The starting design was a 122-residue nanobody directed at a Knr4/Smi1-like domain-containing protein from Pseudomonas. Its CDR2 and neighboring framework lay along a target helix, while CDR3 reached an adjacent loop.

Target sequence: MNFFIKIENRQNFTYPKEFINTISTTPPIDIEPWWFIVFEEGDVNSWYDTLKKLYPKRELIPFAKFNANDDIACFDGDDNSGNPKVLIIHAYASEGWEHHGSYNNFSEWLTKAIKTHQEWEEEE

Starting nanobody, numbered sequentially rather than by an antibody scheme: EVQLLESGGGEVQPGGSLRLSCAASGFTFSSAIMSWYRQAPGKQREWVSVILWGGSAEYAESVKGRFTISRDNAKNTLYLQMSSLRAEDTAVYYCTSYVVEIGGVLINEKYWGQGTLVTVKP

Folding the sequences together gives this model.
Amino acid sequence: MNFFIKIENRQNFTYPKEFINTISTTPPIDIEPWWFIVFEEGDVNSWYDTLKKLYPKRELIPFAKFNANDDIACFDGDDNSGNPKVLIIHAYASEGWEHHGSYNNFSEWLTKAIKTHQEWEEEE
Amino acid sequence: EVQLLESGGGEVQPGGSLRLSCAASGFTFSSAIMSWYRQAPGKQREWVSVILWGGSAEYAESVKGRFTISRDNAKNTLYLQMSSLRAEDTAVYYCTSYVVEIGGVLINEKYWGQGTLVTVKP
């Protein structure tokens, strides 16, 4: 399995089990236009550093990107519940304008991503 | 061997209700992503609904508010409660599973049942 886990070593944050299970096989479930950030194409650490520079008041843990725009799905790294909130960040927006939506947890985000994928496939 | 067996199809009047069931075996049901698809005569197969392991669900716009997906992980069974049925709901309904785990081994495969026919008569 090709998964970057450097961020799991940060104190107080734990990736949700459902996320780990979803990406544990290669390739993970197809949810295009969303793509999980895995290895070179979606390097989690590179995006984490970029988002921290852009939005220093947030602790954003990126895990997926939207192919058609700059939207990045991020776990809220300040959520220590083990089932963190998901924030949709429009990367490179001016600070204070980046928040593009949120979900209570990974499963709620994934359910919407699957719906978006099904609608996208049906239009093809 | 992964098996998905749909049941509960039949004939119903417009405005009526049916409950479809899908009995699953051969994989770790509680970690699987479960869905319903349908195919009307002469049309492409279309997605109806999805439910994740924790109960989070989404619906195609054409059925939202009329259909409810649910799962019983203790019984390895997926359900689709259909109400306010219309002629355009006539189709073969398929249970599908995105299977993540069989016997402790992680996999990434999608499986289909054989389908159950729902007919909404005038």

Binder I33, W47, V50 and L52 covered the target helix from S107 to Q118. Binder E58 formed salt bridges with target K112 and K115, and binder Y37 hydrogen-bonded to target Q118. In CDR3, Y98 and N108 met the target loop between T25 and I29. All structures, and all verdicts on whether a mutation helped, hurt or left binding unchanged, came from computation rather than experiment.

## Variant 1: W53->T

The large ring of W53 in CDR2 rested against target E18 and L110. With threonine there, the nanobody was far less likely to bind, by the model. No reliable complex emerged; perhaps the loop, as it then stood, could not make up for the lost packing.

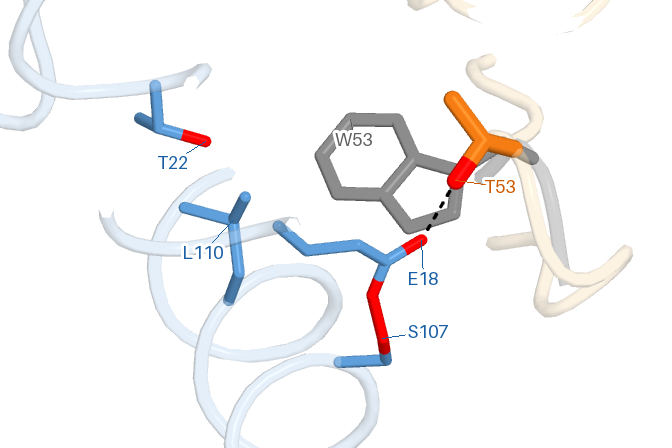
W53->T, with the old side chain in gray, the new one in orange, and target E18, T22, S107 and L110 in blue. Each close-up shows one of several predicted models, with close polar atoms joined by dashes; some don't hold up in repeat predictions, and the text doesn't count them.

## Variant 2: N108->L

In CDR3, N108 touched target T25 and hydrogen-bonded to the backbone of target P27. Leucine was about equivalent by the score and was not adopted. It contacted target T25 and I29, so added nonpolar packing may have offset the lost hydrogen bond.

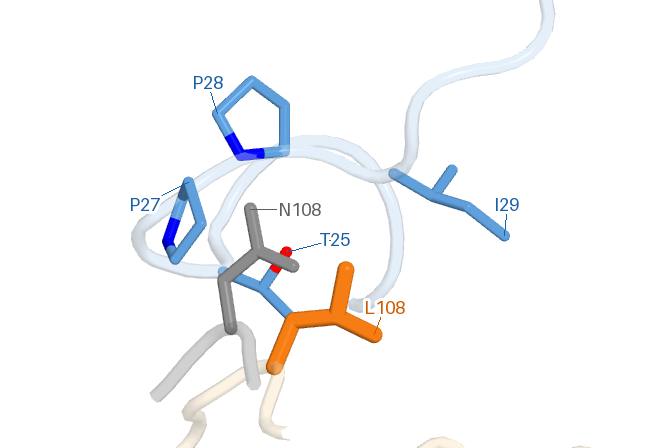
N108->L beside target T25, P27, P28 and I29.

## Variant 3: L52->S/I107->T

Binder L52 lay against target S107, L110 and T111, whereas binder I107 only grazed target T25. The calculation favored the pair, which entered the working design. S52 made little contact, but the new T107 hydrogen-bonded to the backbone of target T26, and binder V50 and S56 gained packing on target T111 and E108, respectively. Either the new bond or a closer fit of CDR2 could have been responsible.

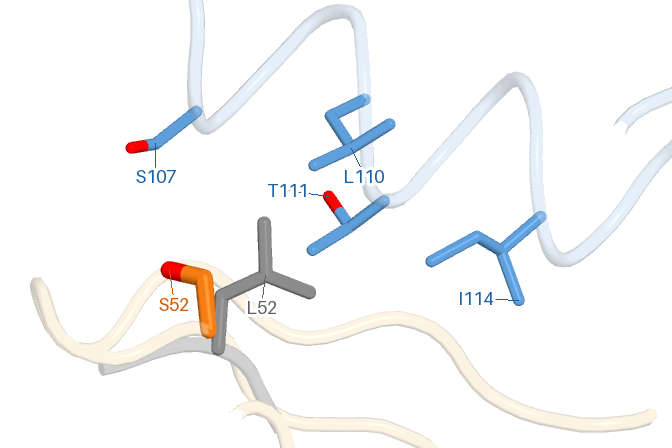
L52->S beside target S107, L110, T111 and I114.

## Variant 4: W53->K

Lysine replaced binder W53, which still contacted target E18 and L110. The mutation was predicted to diminish binding sharply and was discarded. The model could not place this variant with confidence, suggesting that a positive charge near target E18 was not enough to seat the loop.

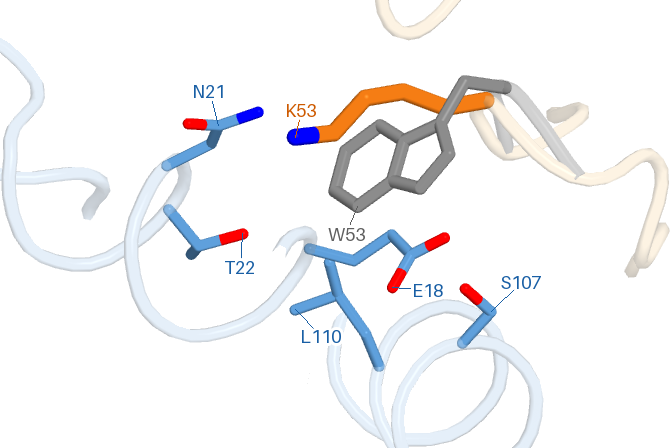
W53->K, overlaid on the earlier design's pose, near target E18, N21 and L110.

## Variant 5: N108->Y

Binder N108 now touched target P27 and hydrogen-bonded to the backbone there and at P28. Tyrosine was superior by the score and was carried forward. It spread across target P27, P28, I29 and D30, while its backbone bonded to that of target T26. A broad aromatic ring probably suited this loop because prolines offer good surfaces for stacking.

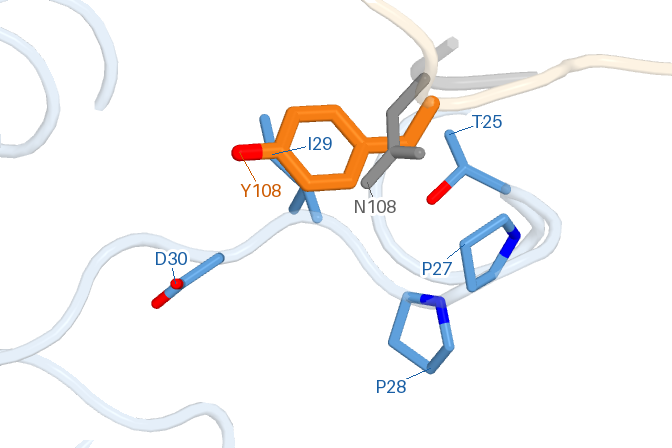
N108->Y beside target T25, P27, P28, I29 and D30.

## Variant 6: G54->S/A57->R

In CDR2, G54 had no stable target contact and A57 only brushed target T111. Together the mutations were expected to hurt greatly, and the working design stayed as it was. No convincing pose was found, so contacts offered no explanation. The added side chains may have fitted poorly with their neighbors in the loop.

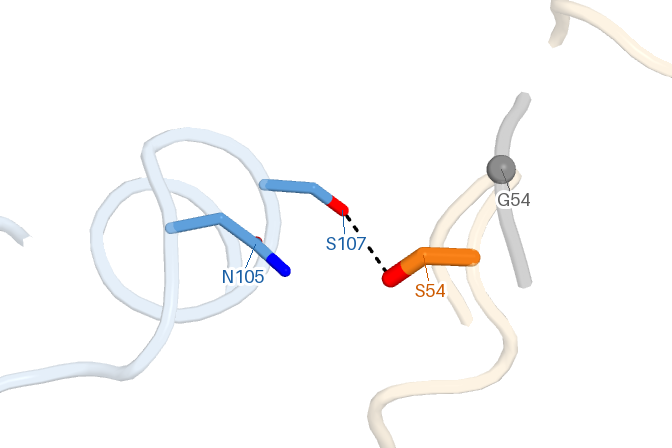
G54->S near target N105 and S107.

## Variant 7: I33->L

By this stage I33 in CDR1 made only glancing contact with target L110 and I114. Leucine was disfavored by the calculation and was not kept. It packed against target L110, but binder W47 lost a backbone hydrogen bond to target E122, and binder V99 lost contact with target T25. The different branching may have improved one spot while shifting the wider interface.

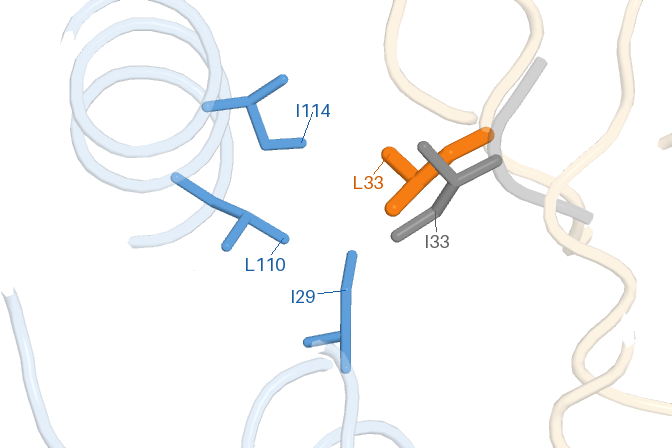
I33->L beside target I29, L110 and I114.

## Variant 8: W53->Q/G54->S/A57->R

The mutations of variant 6 returned, along with glutamine in place of binder W53, which had leaned on target E18. This combination was predicted to boost binding and became the working design. Q53 kept the contact with target E18, S54 hydrogen-bonded to target E18 and S107, and R57 hardly reached target T111. Binder S52 and S56 also gained hydrogen bonds to target S107.

Only position 53 distinguished this variant from variant 6, so the value of the other two mutations depended on their context. Removing the bulky tryptophan plausibly let the serines approach their polar partners.

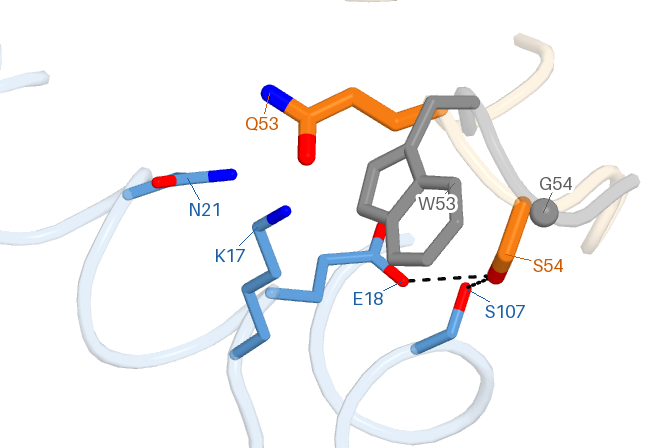
W53->Q/G54->S beside target K17, E18, N21 and S107.

## Variant 9: V50->N/Q53->R/E58->H

Binder V50 covered target T111 and I114, and binder Q53 met target E18. Binder E58 lay along target T111, K112 and K115, forming a salt bridge with the last. The triple mutant was far inferior by the score and was dropped. It had no dependable pose. Loss of a nonpolar contact, loss of the salt bridge and a positive charge at position 53 were all possible causes.

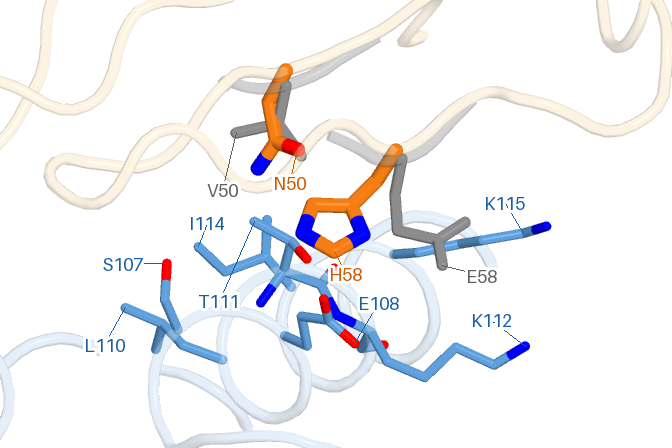
V50->N/E58->H, overlaid on the earlier design's pose, near target T111, K112, I114 and K115.

## Variant 10: S56->L/Y59->L

Binder S56 nestled among target S107, E108 and T111, hydrogen-bonding to the first and to the backbone of the second. Binder Y59 bonded through its backbone to target K115. The calculation strongly disfavored the two leucines, and neither was retained. No credible complex formed in the model. Leucine was probably too large and nonpolar for the serine's site, although the change at 59 could also have contributed.

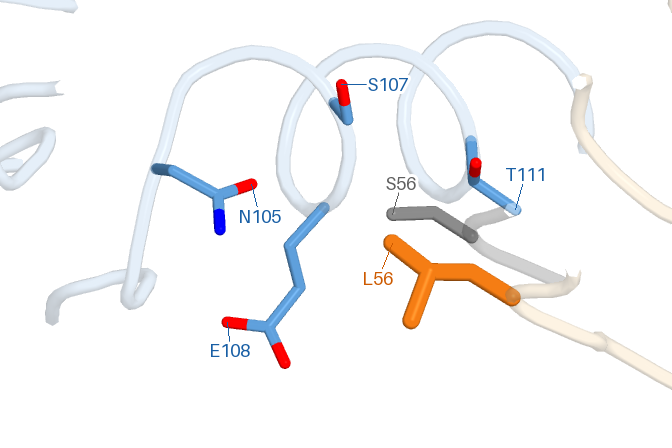
S56->L beside target N105, S107, E108 and T111.

## Variant 11: Y108->L

Binder Y108 spanned target P27 through D30 and shared a backbone hydrogen bond with target T26. Leucine made the nanobody much less likely to bind, by the model, so tyrosine stayed. L108 reached only target P27 and I29, and binder L106 lost both its packing on target T25 and its backbone bond to T26. The ring apparently helped hold the neighboring stretch of CDR3 in place.

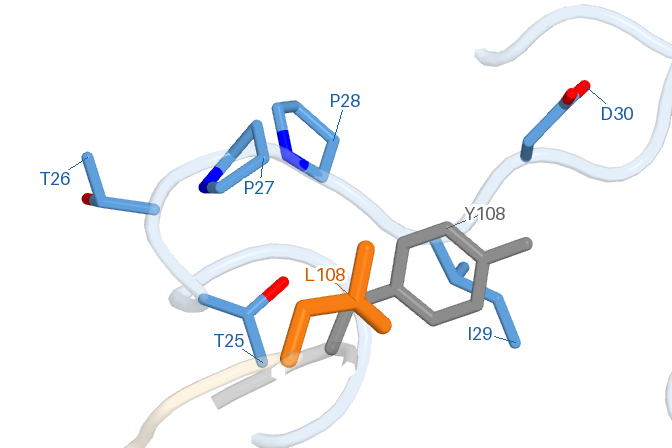
Y108->L along the target loop from T25 to D30.

## Variant 12: V50->K/Y108->F

These mutations altered binder V50, over target T111 and I114, and binder Y108, over target P27 through D30. A steep fall in binding was predicted, and the variant was set aside. Its placement was uncertain. Burying a lysine against a largely nonpolar patch seemed the likelier cause, but removal of the tyrosine hydroxyl was not tested alone.

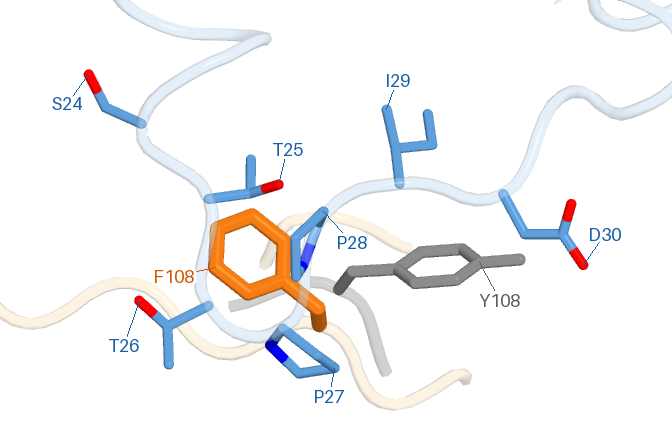
Y108->F, overlaid on the earlier design's pose, along target S24 to D30.

## Variant 13: V99->Y

V99 in CDR3 sat against target T25. Tyrosine was expected to hurt considerably and was not adopted. It still touched target T25, and binder I33 even gained packing on target I114, so the contacts did not explain the result.

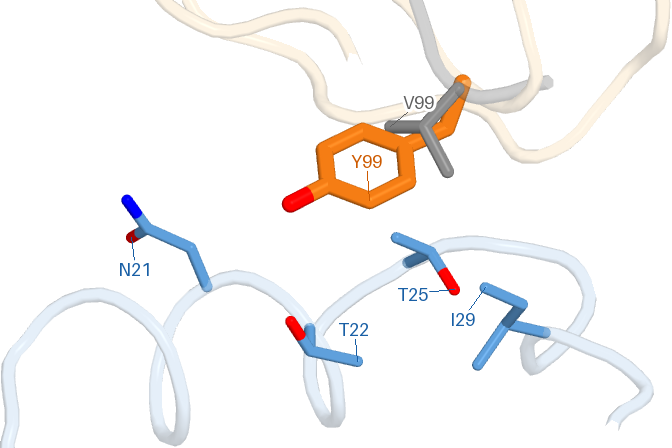
V99->Y near target N21, T22, T25 and I29.

## Variant 14: Q53->T/S56->H/K110->L

Binder Q53 contacted target E18, binder S56 fitted against target S107, E108 and T111, and binder K110 skimmed target Q118. By the score, the variant was much inferior to the working design, which was retained. The model gave no trustworthy pose. Histidine may have crowded the serine's site, consistent with variant 10, although neither variant isolated position 56.

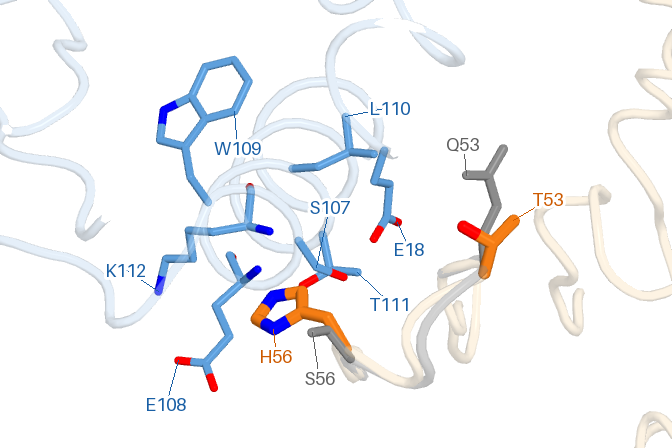
Q53->T/S56->H, overlaid on the earlier design's pose, near target E18, S107, E108 and T111.

## Variant 15: Q53->T/Y108->N

Threonine again replaced binder Q53 beside target E18, while binder Y108, on target P27 through D30, reverted to asparagine. The pair was disfavored by the calculation and was not kept. T53 packed against and hydrogen-bonded to target E18, but binder S54 lost its own bond to that residue, and binder W47 lost its bond to target E122. N108 touched only target T25 and I29. Threonine could thus be accommodated in this version of CDR2, and the cost may have come from the rearranged bonds, the missing ring or both.

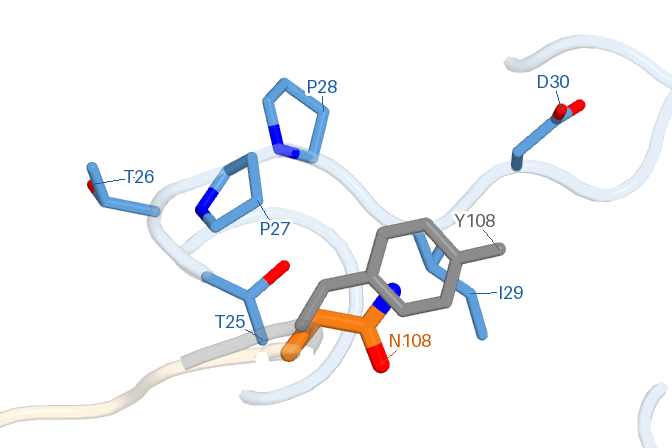
Y108->N beside the target loop from T25 to D30.

## Variant 16: Q53->H/Y108->E

The same binder positions, facing target E18 and the P27 to D30 loop, received histidine and glutamate. This nanobody was far less likely to bind, by the model, and was rejected. With no reliable pose, the cause remained open. Glutamate could have been repelled by target D30, or histidine could have crowded CDR2.

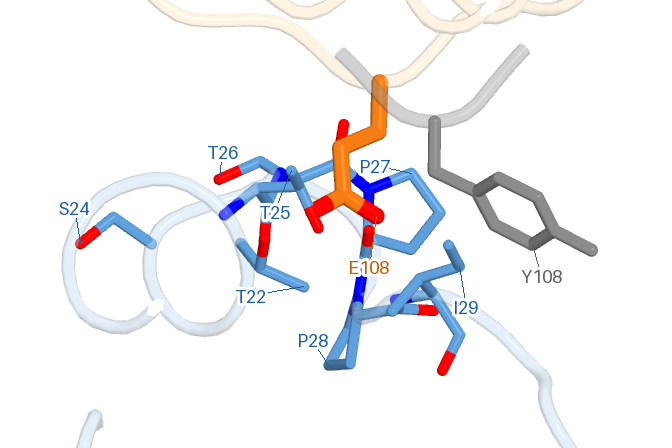
Y108->E, overlaid on the earlier design's pose, near target T25, T26, P27, P28 and I29.

## Variant 17: L106->Q/T107->V

Binder L106 packed against target N21 and T25 and paired its backbone with target T26, which binder T107 touched only lightly. The mutations were predicted to diminish binding greatly and were not carried forward. Q106 merely grazed target N21 and S24, and V107 scarcely met target T25. The lost packing and backbone bond suggested that this edge of CDR3 had loosened, though neither mutation could be blamed alone.

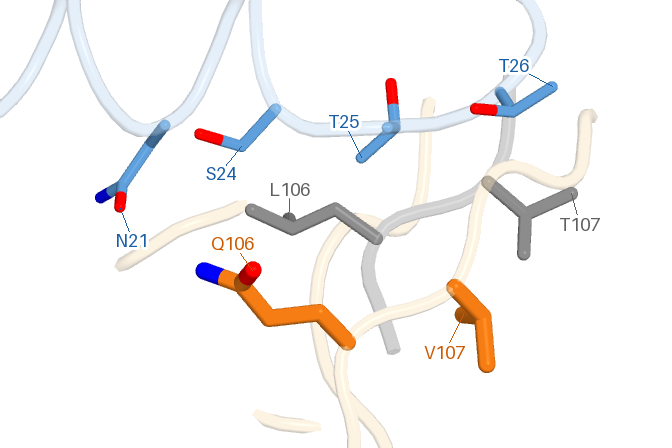
L106->Q/T107->V beside target N21, S24, T25 and T26.

## The final design and its lessons

The best design overall was variant 8, which carried L52->S/W53->Q/G54->S/A57->R/I107->T/N108->Y relative to the start. It was far superior to the starting design by the score, and its interface was predicted with confidence.

Final sequence: EVQLLESGGGEVQPGGSLRLSCAASGFTFSSAIMSWYRQAPGKQREWVSVISQSGSREYAESVKGRFTISRDNAKNTLYLQMSSLRAEDTAVYYCTSYVVEIGGVLTYEKYWGQGTLVTVKP

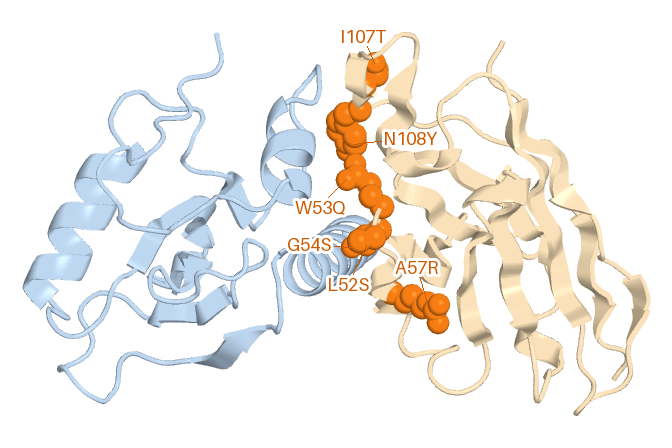
The final complex, with the target in pale blue, the binder in pale orange and the side chains that differ from the start as orange spheres.

The predictions favored a binder that held both the target helix and the adjacent loop. In CDR2, they favored serines at 52, 54 and 56 to hydrogen-bond around target S107, together with glutamine at 53 beside target E18. Farther along the helix, the best design kept nonpolar V50 on target T111 and I114, acidic E58 and E61 at target K115, and aromatic Y37, W47 and Y98 around target Q118. On the loop, the calculation preferred tyrosine at binder 108 over the target prolines and compact valine at binder 99, with binder L106 and Y108 pairing their backbones with target T26.

The single mutations predicted to hurt were leucine at binder 33, tyrosine at 99, leucine in place of Y108, and lysine or threonine at 53 while G54 remained. Also disfavored, though only in combinations, were larger residues at 56, polar or charged ones at 50 and 106, loss of the acid at 58, an acid at 108, and W53 alongside S54 and R57. The model favored treating CDR2 as a unit, since mutations that hurt beside one neighbor helped as part of a different set.